# Changes at the binding surface of a nanobody against Cupin

A glutamate on a strand of the target protein, Cupin, was the busiest meeting point in the interface studied here. In the starting nanobody it faced an arginine from CDR1 and several residues of CDR3. The structures and the outcomes below were all computed, and any effect on binding is a prediction that no experiment has tested.

Target, Cupin: MAKCRVFAIDQGLKTVVEDGLYTKHLFGTNVSVSVVKFVAPKGPEIPAKAHHHGEEISLQIIGGCNVIEGPGLGDPEDPVTDMAPNMALVIPGGLSHYGENFMGPEGASMRLNVVTPPRAEFGPEDGAPYYPLKNRDDAA

Starting nanobody: QVQLVESGGGLVQPGGRLRLSCAASGFTYVIRGMQWYRQSPGTERELVAAIRLSSDITDYGDSVKGRFTISRDNAKTTVYLEMNSLKPEDTATYYCSAIARNINYWGRGTQVTVSS

In silico complex, binder last:
Amino acid sequence: MAKCRVFAIDQGLKTVVEDGLYTKHLFGTNVSVSVVKFVAPKGPEIPAKAHHHGEEISLQIIGGCNVIEGPGLGDPEDPVTDMAPNMALVIPGGLSHYGENFMGPEGASMRLNVVTPPRAEFGPEDGAPYYPLKNRDDAA
Amino acid sequence: QVQLVESGGGLVQPGGRLRLSCAASGFTYVIRGMQWYRQSPGTERELVAAIRLSSDITDYGDSVKGRFTISRDNAKTTVYLEMNSLKPEDTATYYCSAIARNINYWGRGTQVTVSS
Repeated sequence: MAKCRVFAIDQGLKTVVEDGLYTKHLFGTNVSVSVVKFVAPKGPEIPAKAHHHGEEISLQIIGGCNVIEGPGLGDPEDPVTDMAPNMALVIPGGLSHYGENFMGPEGASMRLNVVTPPRAEFGPEDGAPYYPLKNRDDAA
Repeated sequence: QVQLVESGGGLVQPGGRLRLSCAASGFTYVIRGMQWYRQSPGTERELVAAIRLSSDITDYGDSVKGRFTISRDNAKTTVYLEMNSLKPEDTATYYCSAIARNINYWGRGTQVTVSS
């Protein structure tokens, strides 16, 4: 029997990268919602990682993000969409993209990403690593 | 060699003004954002001002809003921080930061001291 469910998006986030990246994933039947919170400048660097999935609606909650279309190679010609709080972006399914996060005064950049079909890789167990773990050998 | 070089710090009286500069060099990937952070002894670094170089969207820490202005040169390799109405609580080391491929790069900092 279907019932409404409510979740606090700013509580109970799981650590993906200590001092760097925190997430929470919520699953409906036809969509998933991911809370993605980046904090800086404490933890290891979290380099850009281009990805694709089904269609996404991304809502910027605090801080900012440049959403960049392309393979993540740093090309100045790649299209950039500048996200700020209270903005929403539709990312077509299958489009390769990545983000560059800009911390707000709160010390974080946080988004709500709604994706269809549900992002199964973020199942009931802790989600797969979104970025490389601490202590990668690509340090500055 | 990636480098961020801050300049323009110093000693100034309350109510005074300073202009900081940060020059970026040696980057092989496009820089899409530059920022100023500050840190006093015993505290965490805090955001002072940020500018997105693709759009010139700016953001400011609450304690400096209305008093500080971030800007950049036409070549997008230097950012400035115009600091007005300085207060003793603005005393800190000011660090420049640049973002390329979601990696933050940091300068060595420049000291700003506001005191009588």

Residues are numbered sequentially along each chain, not by an antibody scheme. The glutamate is target E100. Around it lay target F102, the hydrophobic I68 and V80, the acidic D82, and loops containing A48 and L73. Each design was compared with the reference, meaning the best design so far. A helpful design became the new reference; any other was set aside.

## R32E + S54R

Binder R32, in CDR1, packed against target I68, V80 and E100, formed a salt bridge with E100, and used its side chain to hydrogen-bond to the backbone of D75. Binder S54, in CDR2, hydrogen-bonded to target D82. Together, the changes were predicted to be strongly harmful, and the starting design remained the reference. Neither new side chain could be placed reliably. R32E probably set a negative charge against target E100, but the pair does not show what S54R did.

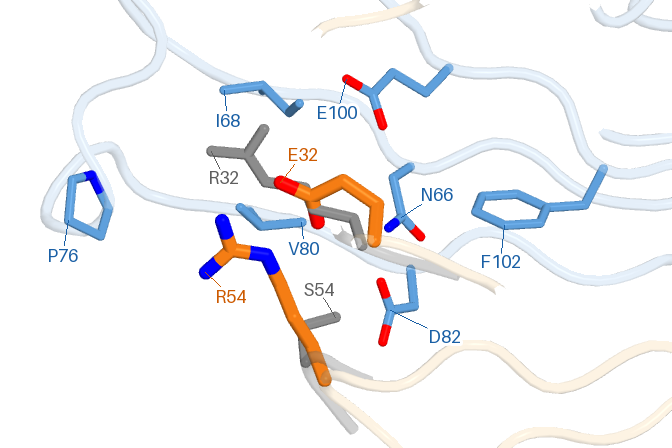
Close-up of R32E + S54R, with old side chains in gray, new ones in orange and target residues, including I68, D82 and E100, in blue. The close-ups each come from a single predicted structure, whose polar contacts are dashed; the text goes by what most predictions agree on, which may be fewer bonds.

## R32E

This design made the CDR1 change alone, removing the same salt bridge to target E100 and the same packing on I68 and V80. On its own, R32E was still predicted to be strongly harmful, so the reference stood. The position of E32 was again uncertain. Repulsion between two acidic side chains is the likely reason.

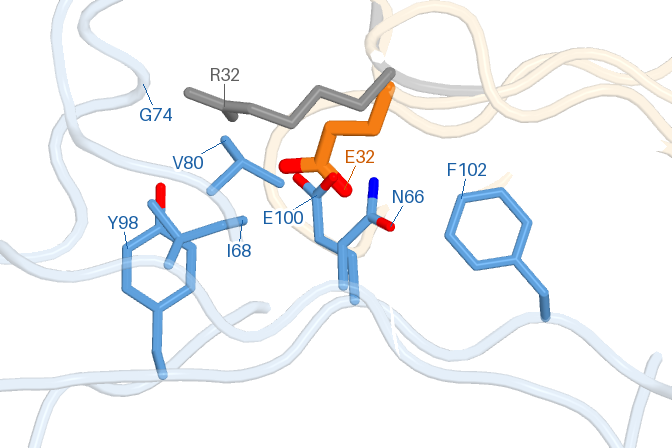
Close-up of R32E laid onto the earlier design's pose, with target I68, V80, E100 and F102.

## S54R + N102Y

Binder S54 hydrogen-bonded to target D82. Binder N102, in CDR3, packed on target A48 and E100, its side chain hydrogen-bonded to N101 and to the backbones of I46 and N101, and its own backbone bonded to E100. The prediction for this pair was strongly harmful, and the reference was kept. Neither replacement had a dependable position, so the contacts explain little and the two effects cannot be separated here.

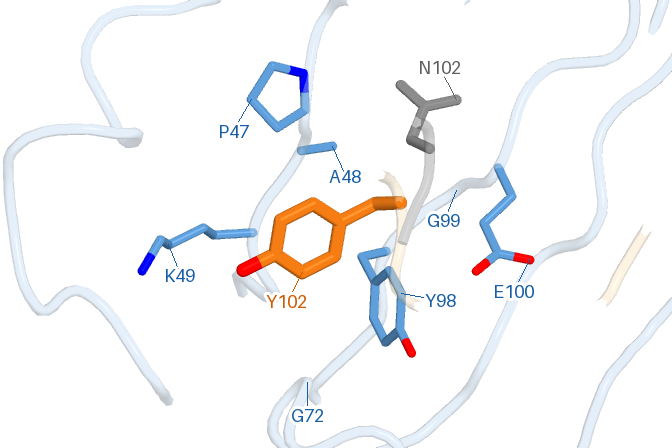
Close-up of N102Y from the design S54R + N102Y, with target P47, A48, Y98 and E100.

## R32E + N102Y

Here the loss of binder R32's salt bridge to target E100 was combined with the loss of N102's hydrogen bonds to target I46 and N101. The combination was predicted to be strongly harmful and was not carried forward. No trustworthy placement emerged for either residue. Since R32E alone had fared as badly, its charge reversal may account for much of the result; the share due to N102Y stayed open.

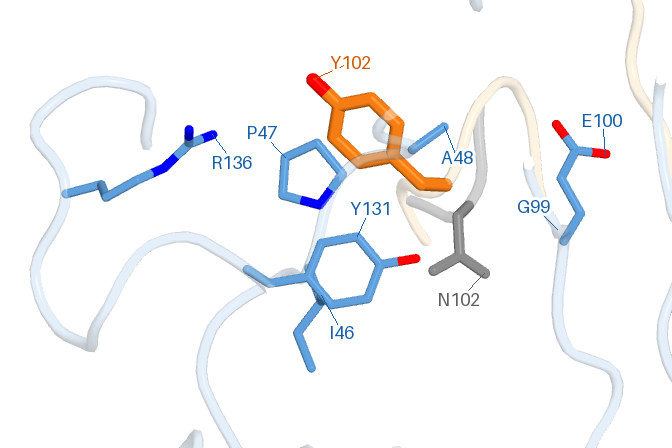
Close-up of N102Y from the design R32E + N102Y, laid onto the earlier design's pose, with target I46, A48, E100 and R136.

## G33A

Binder G33, next to R32 in CDR1, only grazed target F102. Adding a single methyl group there was nevertheless predicted to be strongly harmful, leaving the reference as it was. The pose of A33 was unreliable. A lack of room for even a small side chain is possible, though the contacts do not establish it.

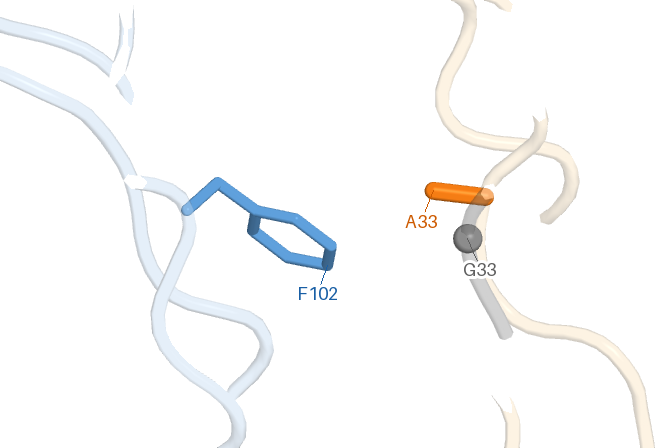
Close-up of G33A, with target F102.

## S54H

Binder S54 made one hydrogen bond, to target D82. Replacing this small polar residue with histidine was predicted to be helpful, and S54H was carried forward into the new reference. H54 kept a hydrogen bond to D82 and also packed on D82 and V80. Nearby, binder R52 gained a salt bridge with D82 but lost its packing on target G64. The larger aromatic ring probably helped by adding contact area while staying polar enough for D82.

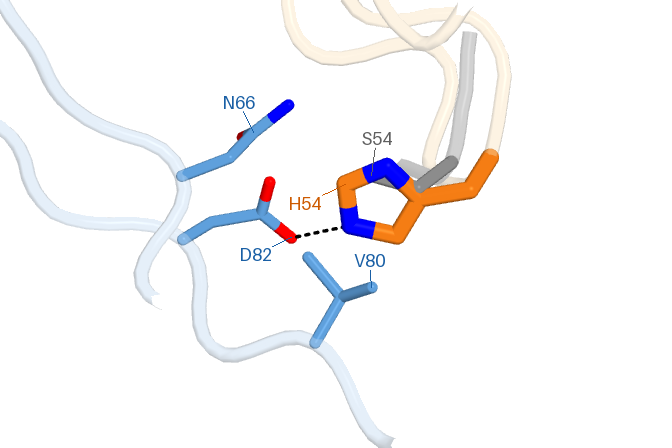
Close-up of S54H, with target N66, V80 and D82.

## N104I

Binder N104, near the end of CDR3, made only slight contact with target P41 in the new reference. Its change to isoleucine was predicted to be strongly harmful, and the reference kept its asparagine. I104 did pack on target P44 and E45. However, binder N102 lost its hydrogen bonds to target N101, and binder R101 lost a backbone bond to A48. Those polar losses may have outweighed the added hydrophobic contact.

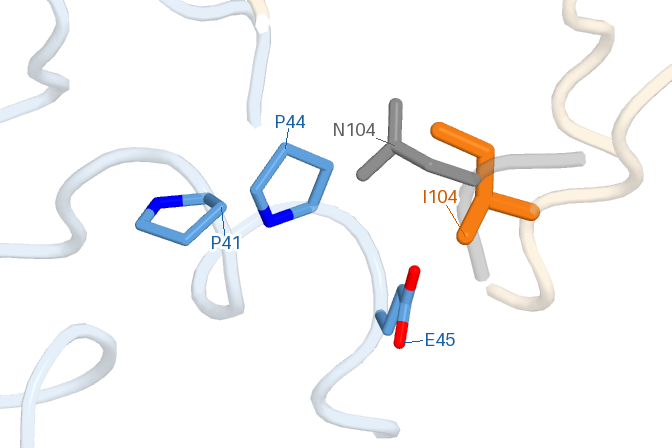
Close-up of N104I, with target P41, P44 and E45.

## N102Y

Tested alone, this change replaced an asparagine whose side chain hydrogen-bonded to target N101 and to the backbones of I46 and N101, and which packed on A48 and E100. By itself, N102Y was predicted to be strongly harmful; the reference was unchanged. Y102 packed on target P47, A48 and Y98, and its backbone bonded to E100. Binder R101 gained packing on L73 but lost its backbone bond to A48, while W106 exchanged packing on P41 for a hydrogen bond to E45. The bulky ring probably could not make up for the compact asparagine's polar contacts.

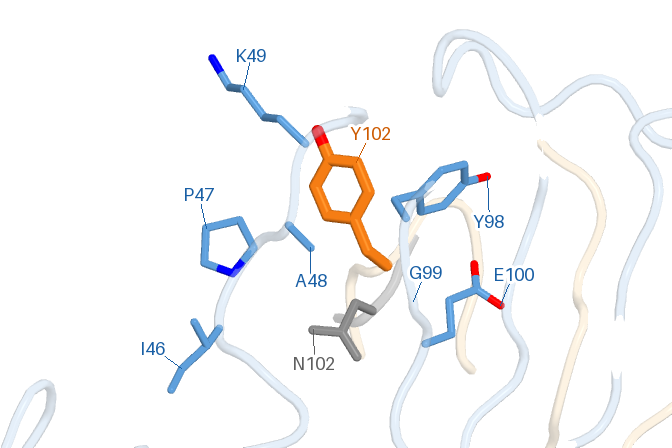
Close-up of N102Y, with target I46, P47, A48, Y98 and E100.

## R32M + I99Y

Binder R32 still held its salt bridge to target E100, its side-chain bond to the D75 backbone, and its packing on I68 and V80. Binder I99, in CDR3, packed on target E100 and F102. Exchanging both was predicted to be strongly harmful, and neither change was kept. Both new side chains were poorly defined. Methionine has no charge to offer E100, which may have contributed, but the effect of I99Y cannot be told apart.

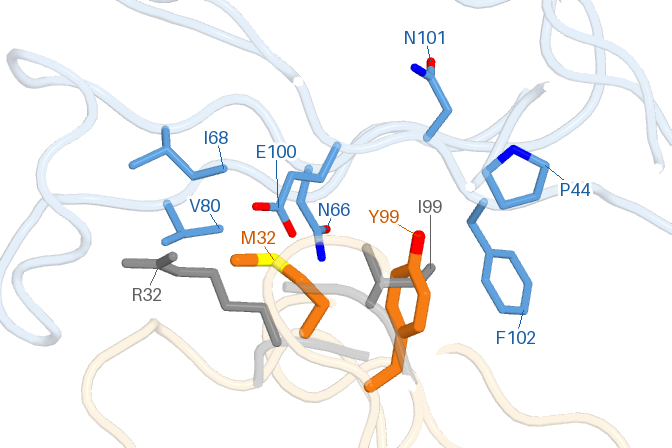
Close-up of R32M + I99Y, with target I68, V80, E100 and F102.

## R32E again

The charge reversal was repeated with H54 now present in the binder. R32 had the same contacts as before, centered on its salt bridge with target E100. The change was once more predicted to be strongly harmful, so R32 stayed in the reference. E32 could not be positioned with confidence. As before, like charges at E100 offer the simplest explanation, and H54 did not offset the effect.

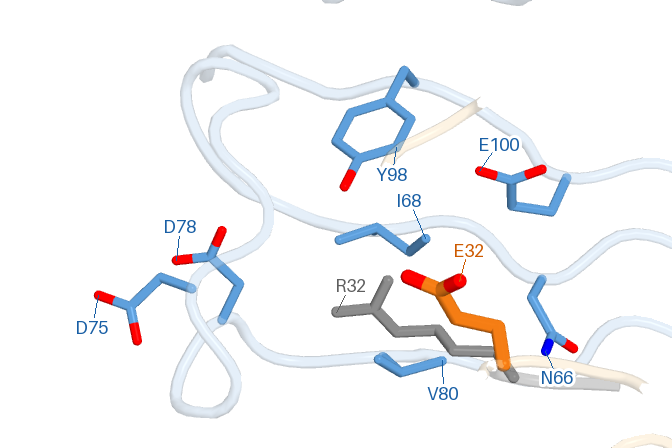
Close-up of R32E, with target I68, D75, V80 and E100.

## I99Q + N102Y

Binder I99 packed on target E100 and F102, while N102 supplied its side-chain hydrogen bonds to I46 and N101. The double change was predicted to be strongly harmful and was dropped. The modelled positions of Q99 and Y102 were both unreliable. N102Y had been just as unfavorable alone, so losing the asparagine may explain the result; I99Q could not be judged from this design.

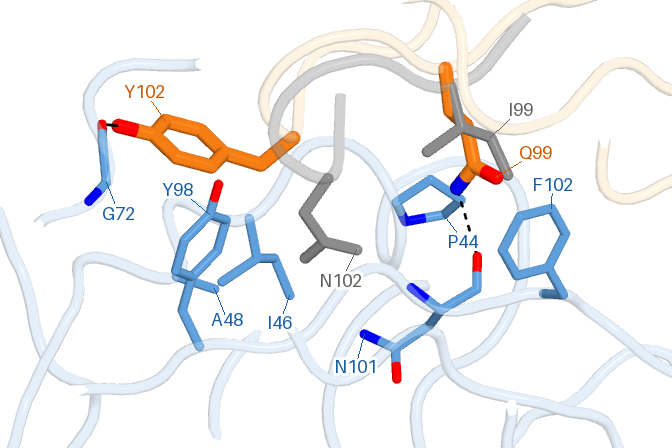
Close-up of I99Q + N102Y, with target I46, A48, N101 and F102.

## I51M

Binder I51, in CDR2, came only marginally near target F102. Swapping it for methionine was predicted to be harmful, though less severely than the changes at R32, and the reference did not move. M51 had the same faint contact with F102. The interface contacts therefore do not explain the outcome.

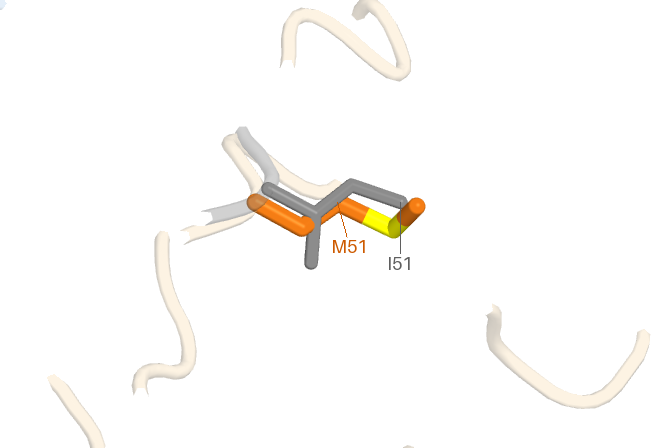
Close-up of I51M, where no target residue is close enough to be drawn.

## N102Y + N104I

This design joined two changes already tried singly. N102 contributed polar bonds to target I46 and N101, and N104 only a light touch on P41. Combined, they were predicted to be strongly harmful, and both asparagines remained in the reference. Y102 packed on target P47 and Y98 and hydrogen-bonded to D138, with its backbone bonded to E100; I104 packed on P44 and E45. Binder R101 again lost its backbone bond to A48. The new contacts probably did not replace N102's polar ones.

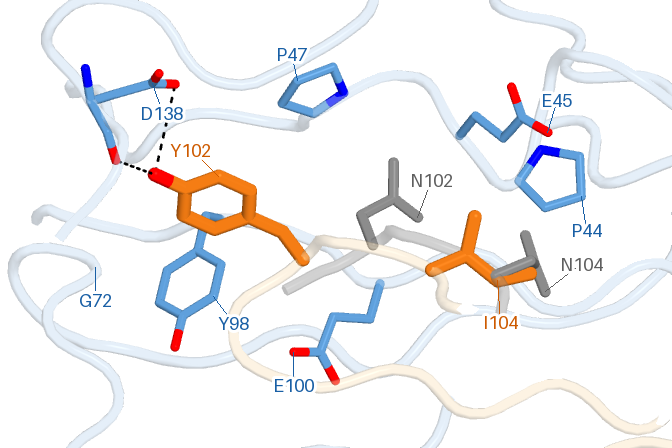
Close-up of N102Y + N104I, with target P44, E45, P47, Y98 and D138.

## I99Q + N104I

Binder I99 packed its hydrophobic side chain on target E100 and F102, and N104 barely met P41. The pair was predicted to be helpful, and both changes entered the reference. Q99 hydrogen-bonded to E100 and to the backbone of N101 while still packing on F102; I104 packed on P41. Binder R32 gained packing on F102 but lost its contact with V80 and its bond to D75, and H54 lost its hydrogen bond to D82. Glutamine's polarity probably suited E100 better than isoleucine did. Even so, I99Q was never isolated, and N104I alone had been unfavorable, so the credit belongs to the pair.

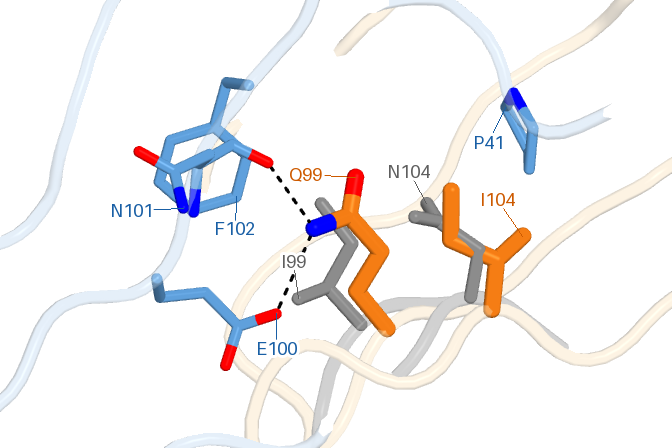
Close-up of I99Q + N104I, with target P41, E100, N101 and F102.

## R101F

In the current reference, binder R101, in CDR3, contacted the target only through a backbone hydrogen bond to E100. Replacing its charged side chain with an aromatic one was predicted to be helpful, and R101F joined the reference. F101 kept the backbone bond and packed on target A48, G72, L73, G74 and Y98. Binder H54 regained its bond to D82, and the I104 backbone bonded to E45. In exchange, Q99 lost its bond to E100, and N102 its bond to the N101 backbone. A hydrophobic ring probably suited the surface around L73 and Y98 better than a charged chain.

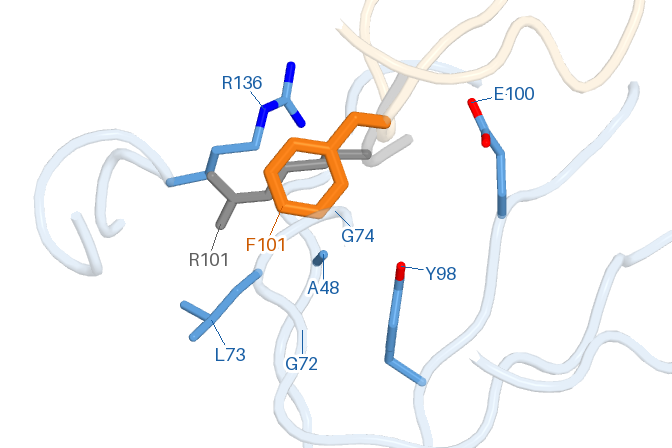
Close-up of R101F, with target A48, L73, G74, Y98 and E100.

## R32S

Binder R32 now packed on target E100 and F102. Its shortening to serine was predicted to be strongly harmful, and the arginine was retained. S32 hydrogen-bonded to E100 but no longer packed on F102. Elsewhere, binder R52 exchanged its salt bridge with D82 for a hydrogen bond to N66, and H54 lost its bond to D82. Serine was probably too small, and lacked the positive charge, to replace arginine beside E100.

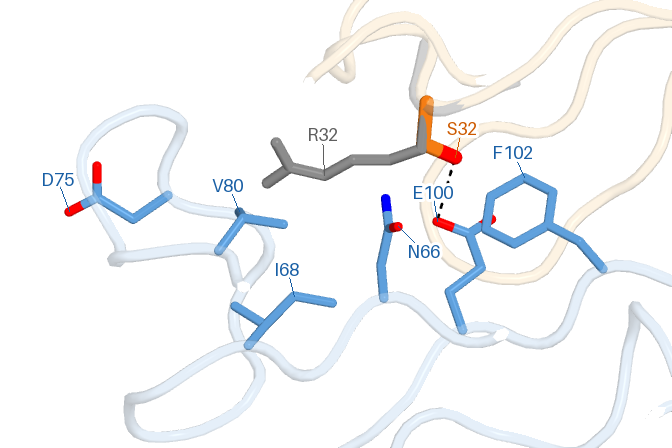
Close-up of R32S, with target N66, D75, E100 and F102.

## A100K

Binder A100, between Q99 and F101 in CDR3, lightly touched target E100. Introducing lysine was predicted to be strongly harmful, so the reference kept its alanine. K100 had no well-defined position. Opposite charges might have been expected to attract here, so charge alone does not explain the result; the longer side chain may simply have been hard to accommodate.

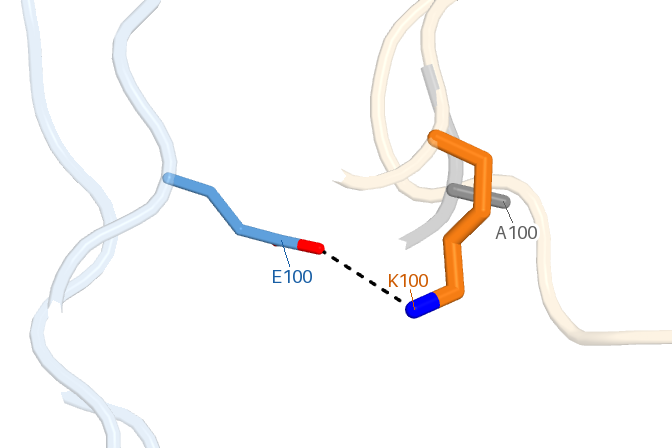
Close-up of A100K, with target E100.

## The best design

The best design carried S54H, I99Q, N104I and R101F. Compared with the starting nanobody, it was predicted to be far more favorable.

Final nanobody: QVQLVESGGGLVQPGGRLRLSCAASGFTYVIRGMQWYRQSPGTERELVAAIRLHSDITDYGDSVKGRFTISRDNAKTTVYLEMNSLKPEDTATYYCSAQAFNIIYWGRGTQVTVSS

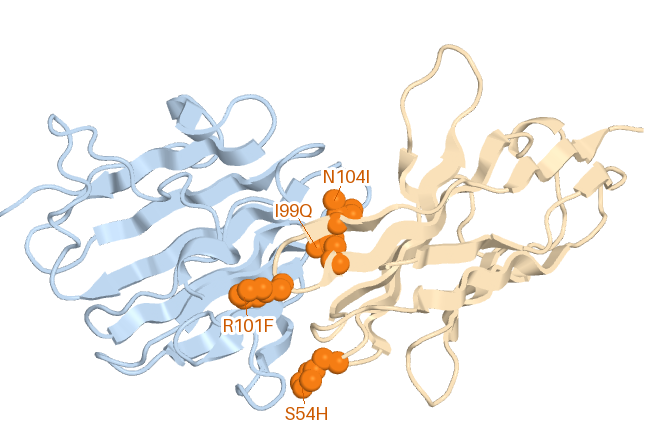
The whole final complex, with the target in pale blue, the binder in pale orange and the side chains that differ from the start shown as orange spheres.

## What this target wants from a binder

The predictions favor a positively charged, extended side chain at binder position 32, facing target E100 and F102. Arginine filled that role; glutamate and serine each failed alone, and methionine failed alongside another change. At position 54, histidine was favored over serine, offering both packing on V80 and a hydrogen bond to D82. Arginine there was tried only in failing pairs and remains unresolved.

In CDR3, the predictions favor an aromatic, hydrophobic residue at position 101, against target A48, L73 and Y98, and a compact polar asparagine at 102. Tyrosine at 102 failed alone and in every pair. Glutamine at 99 and isoleucine at 104 were favorable together, but isoleucine at 104 was unfavorable without glutamine, so the two are best treated as a unit.

The predictions also advise against an acidic residue opposite E100, added bulk at G33 or A100, and methionine at I51, although the contacts leave the reasons at these last three positions uncertain. Binder R52 was never varied; in the final model it bridged to D82 and bonded to the backbones of C65 and M83, which makes it a sensible residue to keep.